# Side-chain replacements in a minibinder against a hydrolase

The target is a hydrolase, with this sequence: MAKATPEGKVKKKLLDFLKSLGGDCFFYMPVQNGMGQTGIPDVMAIIKGVPFAFECKATPKQHPTVLQAYALDRIHRACGFAWVVDNESVELAEKMIWAIIESVDEGGEYLNADDLEEFARSDVTGVLYRWKDKLEVMEFEDGTCSQG

The starting minibinder has this sequence: MLPEYAKQIEEAVEAGDMERVKEGAEKMMEELRRRGRPIRAEILKEGVELYDKKGPFAVFQLFTVVKALLMQ

Predicted structure:
């Protein structure tokens, strides 16, 4: 009986959910081989025409790296749905996906609305960096910082 | 209107004002309930609770939930 890693368990639960959507969902897992972009999310999906990206973490105490956060932000700004999934948030992600599917099935009026597009330009990375800068980058600046 | 409340939430997050995040979210939840979408209001509540618990590390979850609910 082989046990998956804690992150692998979260990823499997997500993938099982995506599989349950049948033909409404296409997904794939990008391969990280050192030659592609860094920080690419663990799972990419199209659900009812809507693009999703999922970064999987083993626990809620883990957060995206700076490069992962940058990639997720670029997806968010392109009007995709970026999600950081862990063992405590995977069920919320499933509920959110069902709500999106319902909206699309009902002819969702806001899919490409100006308000959705404007919100998609939100400064998610800026918020994340300001908090990480207070907590983590100060340690780098204290020890080794040399900014050009 | 939902976009106005979503913008209030965004601005409150940028200002680090959790009370105003919750106030904007309550208005958005009330509107979702009025539109007959109580499950979506619950989704927003859970997203705000996650953000409140994790702080800025759950900003993607919160903003993605809010963006998803603008598809009304």
């Amino acid at each position: 009986m082989a046990k998956a890693t804690p992150e692998g368990k979260v990823k499997k639960k997500l993938l099982d959910f995506l599989k349950s959507l049948g033909g409404d969902c296409f997904f794939y897992m990008p391969v990280q081989n050192g030659m592609g972009q860094t920080g690419i999310p663990d799972v990419m999906a199209i659900i009812k025409g809507v693009p999703f990206a999922f970064e999987c973490k083993a626990t809620p105490k883990q957060h995206p790296t700076v490069l992962q956060a940058y990639a997720l932000d670029r997806i968010h700004r392109a009007c995709g749905f970026a999600w950081v999934v862990d063992n405590e948030s995977v069920e919320l992600a499933e509920k959110m996906i069902w709500a999106i599917i319902e909206s699309v099935d009902e002819g969702g009026e806001y899919l490409n609305a100006d308000d959705l597009e404007e919100f998609a330009r939100s400064d998610v990375t800026g918020v994340l960096y300001r908090w990480k800068d207070k907590l983590e980058v100060m340690e780098f600046e204290d020890g080794t910082c040399s900014q050009g | 209107m939902l976009p106005e409340y979503a913008k209030q939430i965004e601005e409150a997050v940028e200002a680090g004002d959790m009370e105003r995040v919750k106030e904007g979210a309550e208005k958005m939840m009330e509107e979702l309930r009025r539109r007959g979408r109580p499950i979506r209001a619950e989704i927003l509540k859970e997203g705000v609770e996650l953000y409140d618990k994790k702080g800025p590390f759950a900003v993607f979850q919160l903003f993605t939930v809010v963006k998803a609910l603008l598809m009304q």

All structures and binding outcomes here are computed predictions, not measurements.

## Met71→Ile

The binder's loop residue Met71 rests on target Ile100, and its backbone hydrogen-bonds to target Ser103. What does a branched side chain do here?

Predicted affinity is essentially unchanged, so the starting design remains the baseline, the best candidate so far. Isoleucine keeps both contacts and adds packing on target Ser103 and Tyr110. Either nonpolar side chain seems to serve.

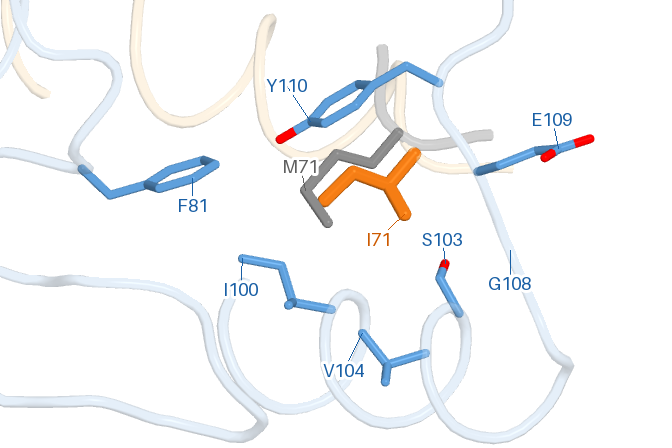
Met71→Ile near target Ile100, Ser103 and Tyr110, with the old side chain gray, the new one orange and target residues blue. In every panel, a dashed line is a polar contact in that particular model; some don't hold up in repeat predictions, and the text doesn't count them.

## Met71→Asn

Can a polar amide stand in for the same methionine against target Ile100?

Predicted affinity decreases, and Met71 stays. Asparagine touches target Tyr110 and hydrogen-bonds to the Glu109 backbone, but leaves Ile100. The nonpolar contact is probably worth more than the new bond.

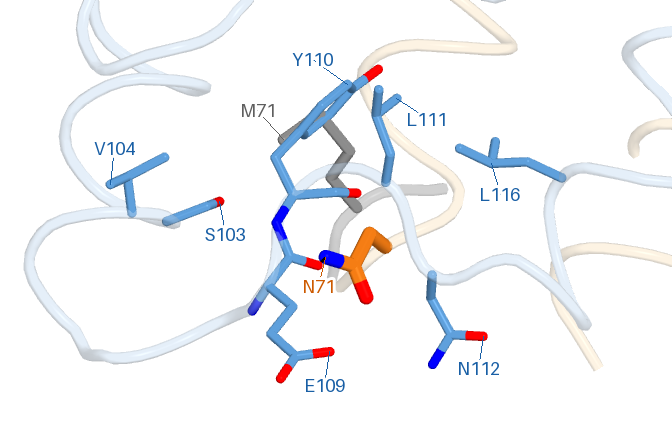
Met71→Asn beside target Ser103, Glu109 and Tyr110.

## Phe57→Tyr/Phe63→Leu/Val65→Arg

In the binder's fourth helix, Phe57 contacts target His63, Leu128, Lys132 and Leu135; Phe63 contacts Phe119, Ser122 and Val124; and Val65 contacts Trp83. What happens when all three change?

This candidate is expected to reduce affinity sharply and is dropped. It yields no reliable bound arrangement, so neither contacts nor individual effects can be read.

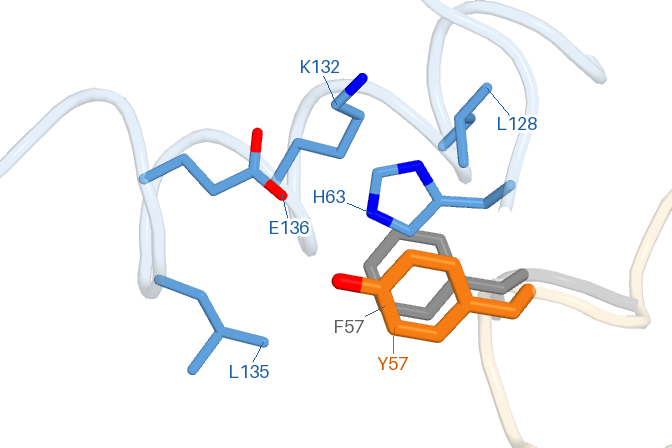
Phe57→Tyr, overlaid on the baseline's pose, near target His63, Leu128 and Leu135.

## Lys54→Gln

Lys54, in the binder's third helix, lies on target Pro60 and forms a salt bridge with Asp86. How does a neutral amide compare?

Predicted affinity increases, making this the baseline. Glutamine keeps Pro60 and hydrogen-bonds to target Glu88, while binder Leu50 gains contact with target Ser89. These gains may outweigh the salt bridge, since charge pairs near water often contribute little.

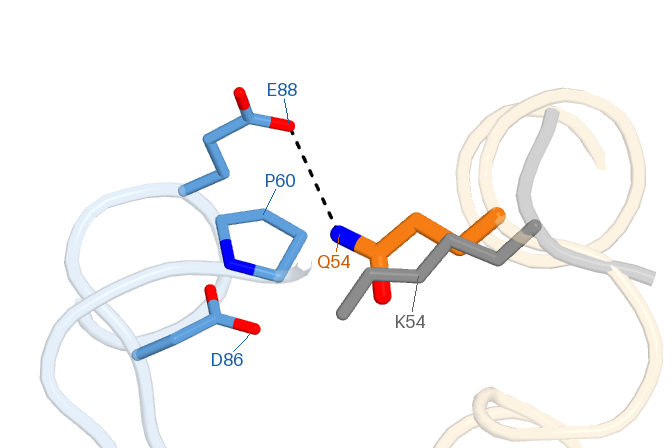
Lys54→Gln with target Pro60, Asp86 and Glu88.

## Glu46→Lys

Also in the third helix, binder Glu46 touches target Leu92 and pairs with Lys95. What follows from reversing its charge?

The replacement is expected to reduce affinity and is discarded. Lysine still reaches Leu92, but places a positive charge beside Lys95, probably turning attraction into repulsion.

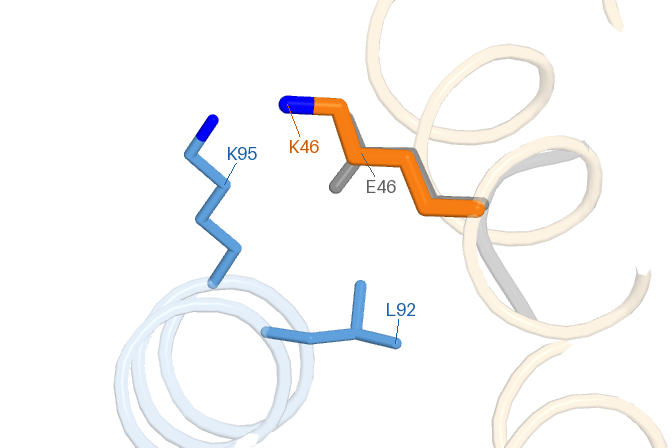
Glu46→Lys next to target Leu92 and Lys95.

## Arg40→Glu

Binder Arg40, on the same helix, forms a salt bridge with target Glu102 and hydrogen-bonds to Ser103 and the Ala99 backbone. How does glutamate fare?

Predicted affinity decreases steeply, so Arg40 remains. Glutamate only grazes Ala99, and binder Arg37 loses its salt bridge to target Glu106. A shorter, negative side chain that cannot donate hydrogen bonds seems poorly matched to this acidic patch.

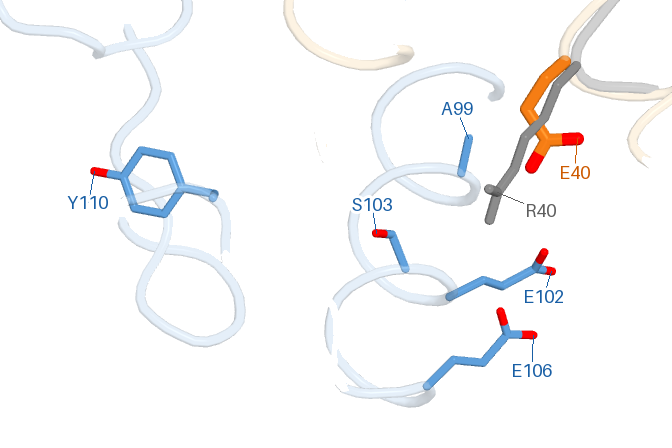
Arg40→Glu facing target Ala99, Glu102, Ser103 and Glu106.

## Glu10→Arg

In the binder's first helix, Glu10 lies against target Phe119 and Ser122. What does a positive charge do there?

Arginine is expected to enhance affinity and joins the baseline. It retains both contacts and reaches target Glu118 with a salt bridge and a hydrogen bond to its backbone. Complementing that acid is the likely benefit.

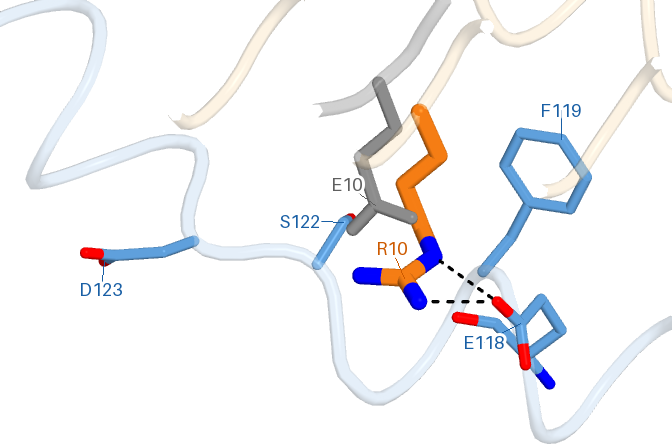
Glu10→Arg beside target Glu118, Phe119 and Ser122.

## Phe57→Tyr

Binder Phe57 now touches target His63, Pro64, Leu128 and Leu135. What does adding a hydroxyl do on its own?

Predicted affinity holds about level, and the baseline stands. Tyrosine keeps only His63, suggesting that the ring's other contacts contribute little.

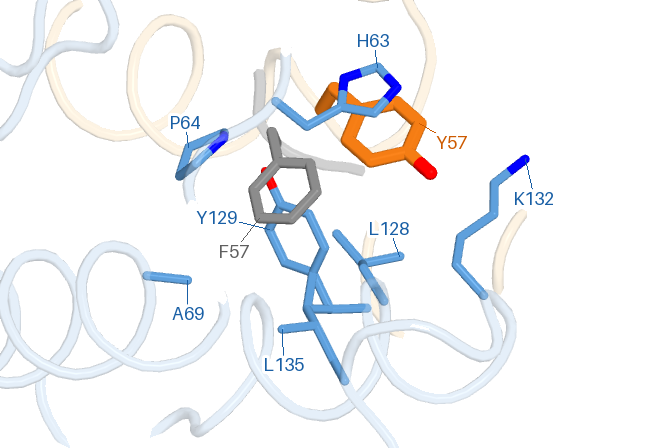
Phe57→Tyr among target His63, Pro64, Leu128 and Leu135.

## Leu70→Asn

At the end of the binder's fourth helix, Leu70 rests on target Asp115. Does a polar side chain suit that neighbor?

Predicted affinity decreases, and leucine is kept. Asparagine leaves Asp115 and merely brushes target Leu111. It may offer too little nonpolar surface, and it also supports a helix less well.

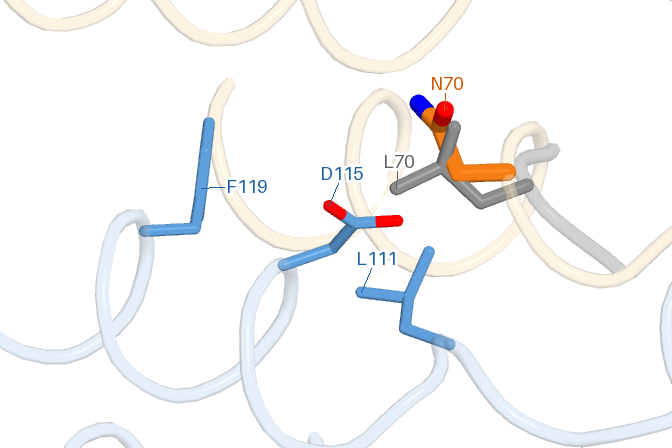
Leu70→Asn near target Leu111, Asp115 and Phe119.

## Glu14→Lys/Gly47→Thr/Lys67→Ser

Binder Glu14 touches target Ser122 and hydrogen-bonds with Asp123 and Arg130, while Gly47 skims target Leu92. Binder Lys67, in the fourth helix, lies on target Phe81 and Phe119 and hydrogen-bonds to the Gly80 backbone. How does replacing them together turn out?

A large decrease in predicted affinity rules this candidate out. Lys14 keeps only the Arg130 bond, Thr47 still skims Leu92, and Ser67 retains only Phe81. Lost contacts at either 14 or 67 could be responsible.

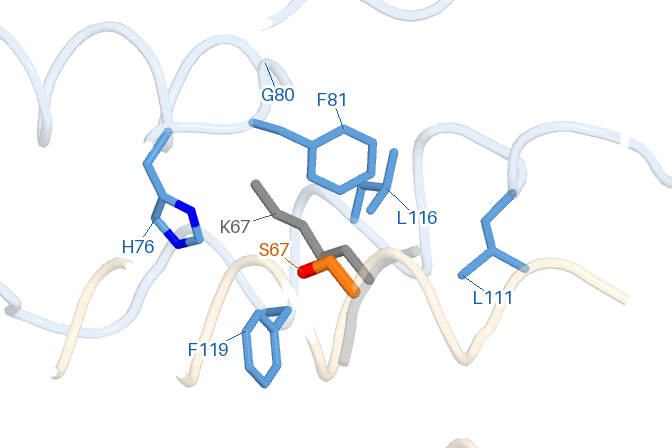
Lys67→Ser with target Gly80, Phe81 and Phe119.

## Ala6→Phe/Glu11→Lys/Gln72→Lys

In the binder's first helix, Ala6 touches target Phe119 and Glu11 sits near the like-charged Glu118. The binder's terminal Gln72 makes a backbone hydrogen bond with target Glu109. What do a ring and two lysines bring?

They are expected to reduce affinity greatly, leaving the baseline as it is. Phe6 contacts Glu118 and Phe119, Lys11 finds no stable partner, and Lys72 loses the backbone bond. Binder Arg10 also loses Phe119, perhaps crowded by the ring, though no replacement is isolated.

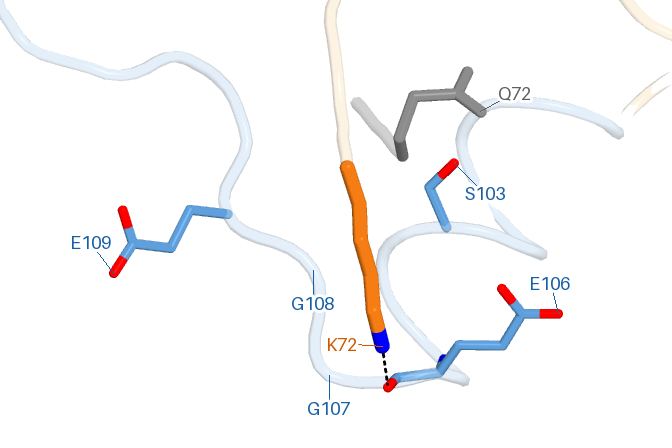
Gln72→Lys near target Gly108 and Glu109.

## Lys67→Leu

Binder Lys67 combines packing on target Phe81 and Phe119 with its bond to the Gly80 backbone. Is a purely nonpolar side chain a match?

Predicted affinity decreases sharply, and lysine stays. Leucine keeps both rings and adds target Leu111 and Leu116, but cannot bond to Gly80. The site appears to need a long chain with a hydrogen-bonding tip, which would also fit the serine candidate.

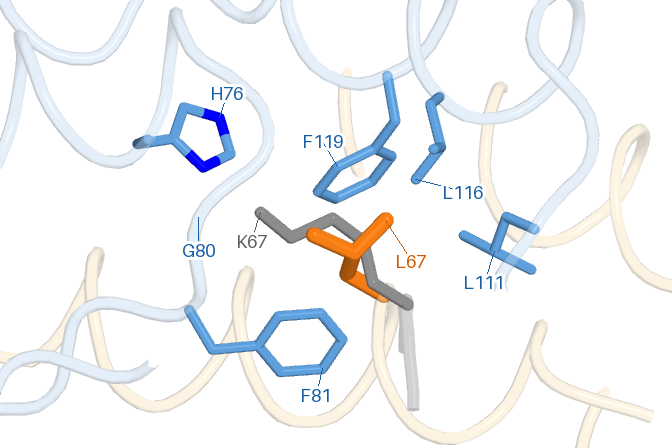
Lys67→Leu among target Gly80, Phe81, Leu111, Leu116 and Phe119.

## Val66→Leu/Leu70→Phe/Gln72→Asn

Binder Val66 contacts target Phe119, Leu70 contacts Asp115, and Gln72 bonds to the Glu109 backbone. What if the first two grow and the third shrinks?

The combination is expected to reduce affinity and is set aside. Leu66 keeps Phe119 and Phe70 gains it, but Asn72 loses the backbone bond and binder Arg40 loses target Ala99 and Glu102. Added bulk may shift the binder, though the individual effects are unresolved.

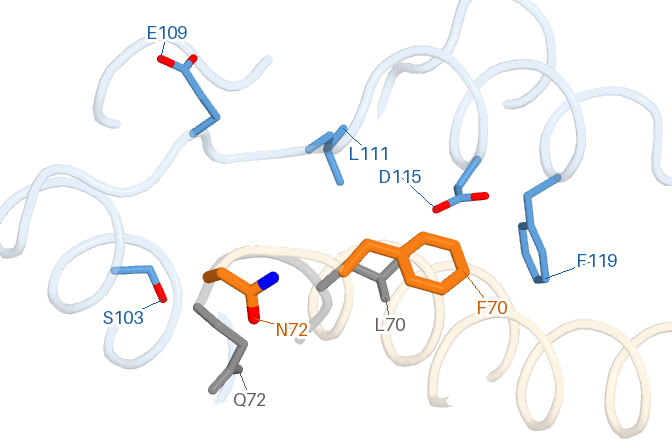
Leu70→Phe/Gln72→Asn near target Glu109, Asp115 and Phe119.

## Phe63→Leu

Binder Phe63 sits among target His76, Phe119, Ser122 and Val124. Can leucine alone take its place?

Predicted affinity decreases markedly, so the ring stays. Leucine reaches only Phe119, probably because it cannot span the pocket. This may also help explain the earlier triple replacement containing it.

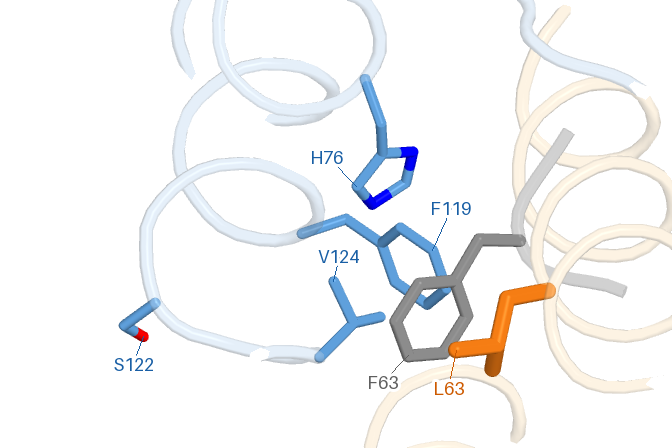
Phe63→Leu amid target His76, Phe119, Ser122 and Val124.

## Glu46→Leu/Phe57→Tyr/Thr64→Ser

Binder Glu46 touches target Leu92 and pairs with Lys95, and Phe57 lies by target His63, Pro64, Leu128 and Leu135. Binder Thr64 contacts target Phe81, Trp83 and Met96 and hydrogen-bonds to the Ala82 backbone. What is the joint effect?

This candidate is expected to enhance affinity and becomes the baseline. Leu46 lies against Leu92 and Lys95, and Tyr57 keeps only His63. Ser64 preserves its predecessor's contacts except Phe81, which binder Ala68 now touches. Since Tyr57 alone changes little, the gain plausibly involves 46 or 64, but neither can be credited separately.

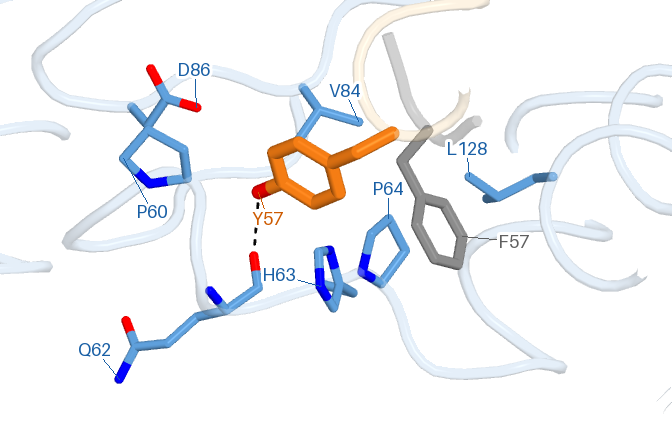
Phe57→Tyr near target His63, Pro64 and Leu128.

## Ala6→Leu/Lys67→Ser/Gln72→Ser

Binder Ala6 now grazes target Phe119. Lys67 bonds to target His76 and Gly80 while lying along Phe81, Leu116 and Phe119, and Gln72 contacts target Glu109 and Leu111. How do a leucine and two serines compare?

Predicted affinity decreases drastically, and none is adopted. No dependable complex emerges to inspect. Losing Lys67 is a plausible contributor, given the result with leucine at that position.

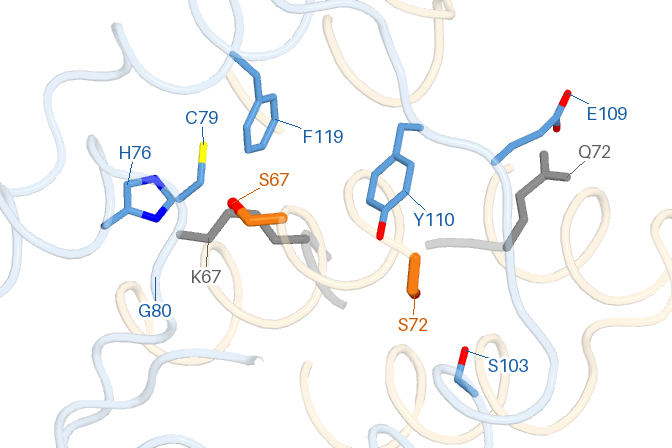
Lys67→Ser/Gln72→Ser near target His76, Gly80 and Glu109.

## Phe63→Gly

Binder Phe63 still spans target His76, Phe119, Ser122 and Val124. What happens with no side chain at all?

Glycine is expected to reduce affinity severely and is rejected. It scarcely meets His76 and Phe119, and binder Phe60 loses target Ala82 and Val124. An emptied pocket and a more flexible helix probably both contribute.

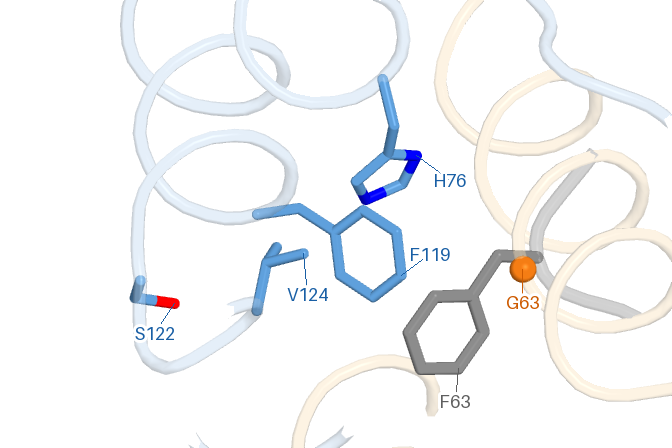
Phe63→Gly with target His76, Phe119, Ser122 and Val124.

## What this target wants from a binder

The best design carries Glu10→Arg/Glu46→Leu/Lys54→Gln/Phe57→Tyr/Thr64→Ser, and its predicted affinity is far above that of the start.

Its sequence is: MLPEYAKQIREAVEAGDMERVKEGAEKMMEELRRRGRPIRAEILKLGVELYDKQGPYAVFQLFSVVKALLMQ

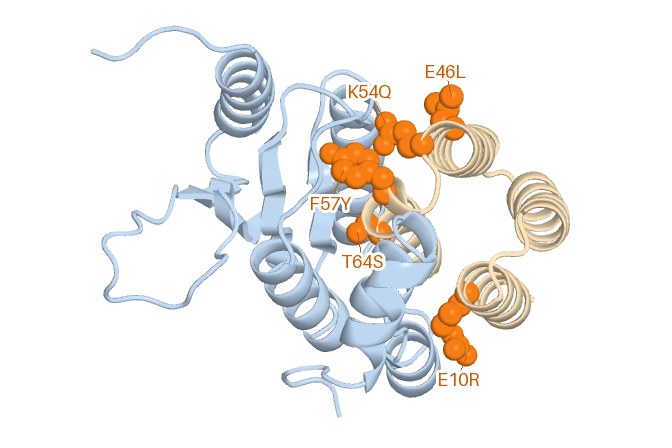
The final complex, with the target pale blue, the binder pale orange and the side chains that differ from the start as orange spheres.

The predictions favor an interface centered on the binder's fourth helix, with a large aromatic ring at 63 between target His76, Phe119 and Val124, and lysine at 67 reaching past Phe81 to the Gly80 backbone. Binder Phe60 and Gln61 also make extensive contact, though neither is varied here.

Around this core, they favor arginine at binder positions 40 and 10, facing target Glu102 and Glu118, a neutral amide at 54, leucine at 70 and a nonpolar side chain at 71. Position 57 accepts either phenylalanine or tyrosine, while Leu46 and Ser64 are supported only in combination.

They disfavor shrinking Phe63, removing the reach or polar tip of Lys67, putting asparagine at 70 or 71, and placing like charges opposite target Lys95 or Glu102.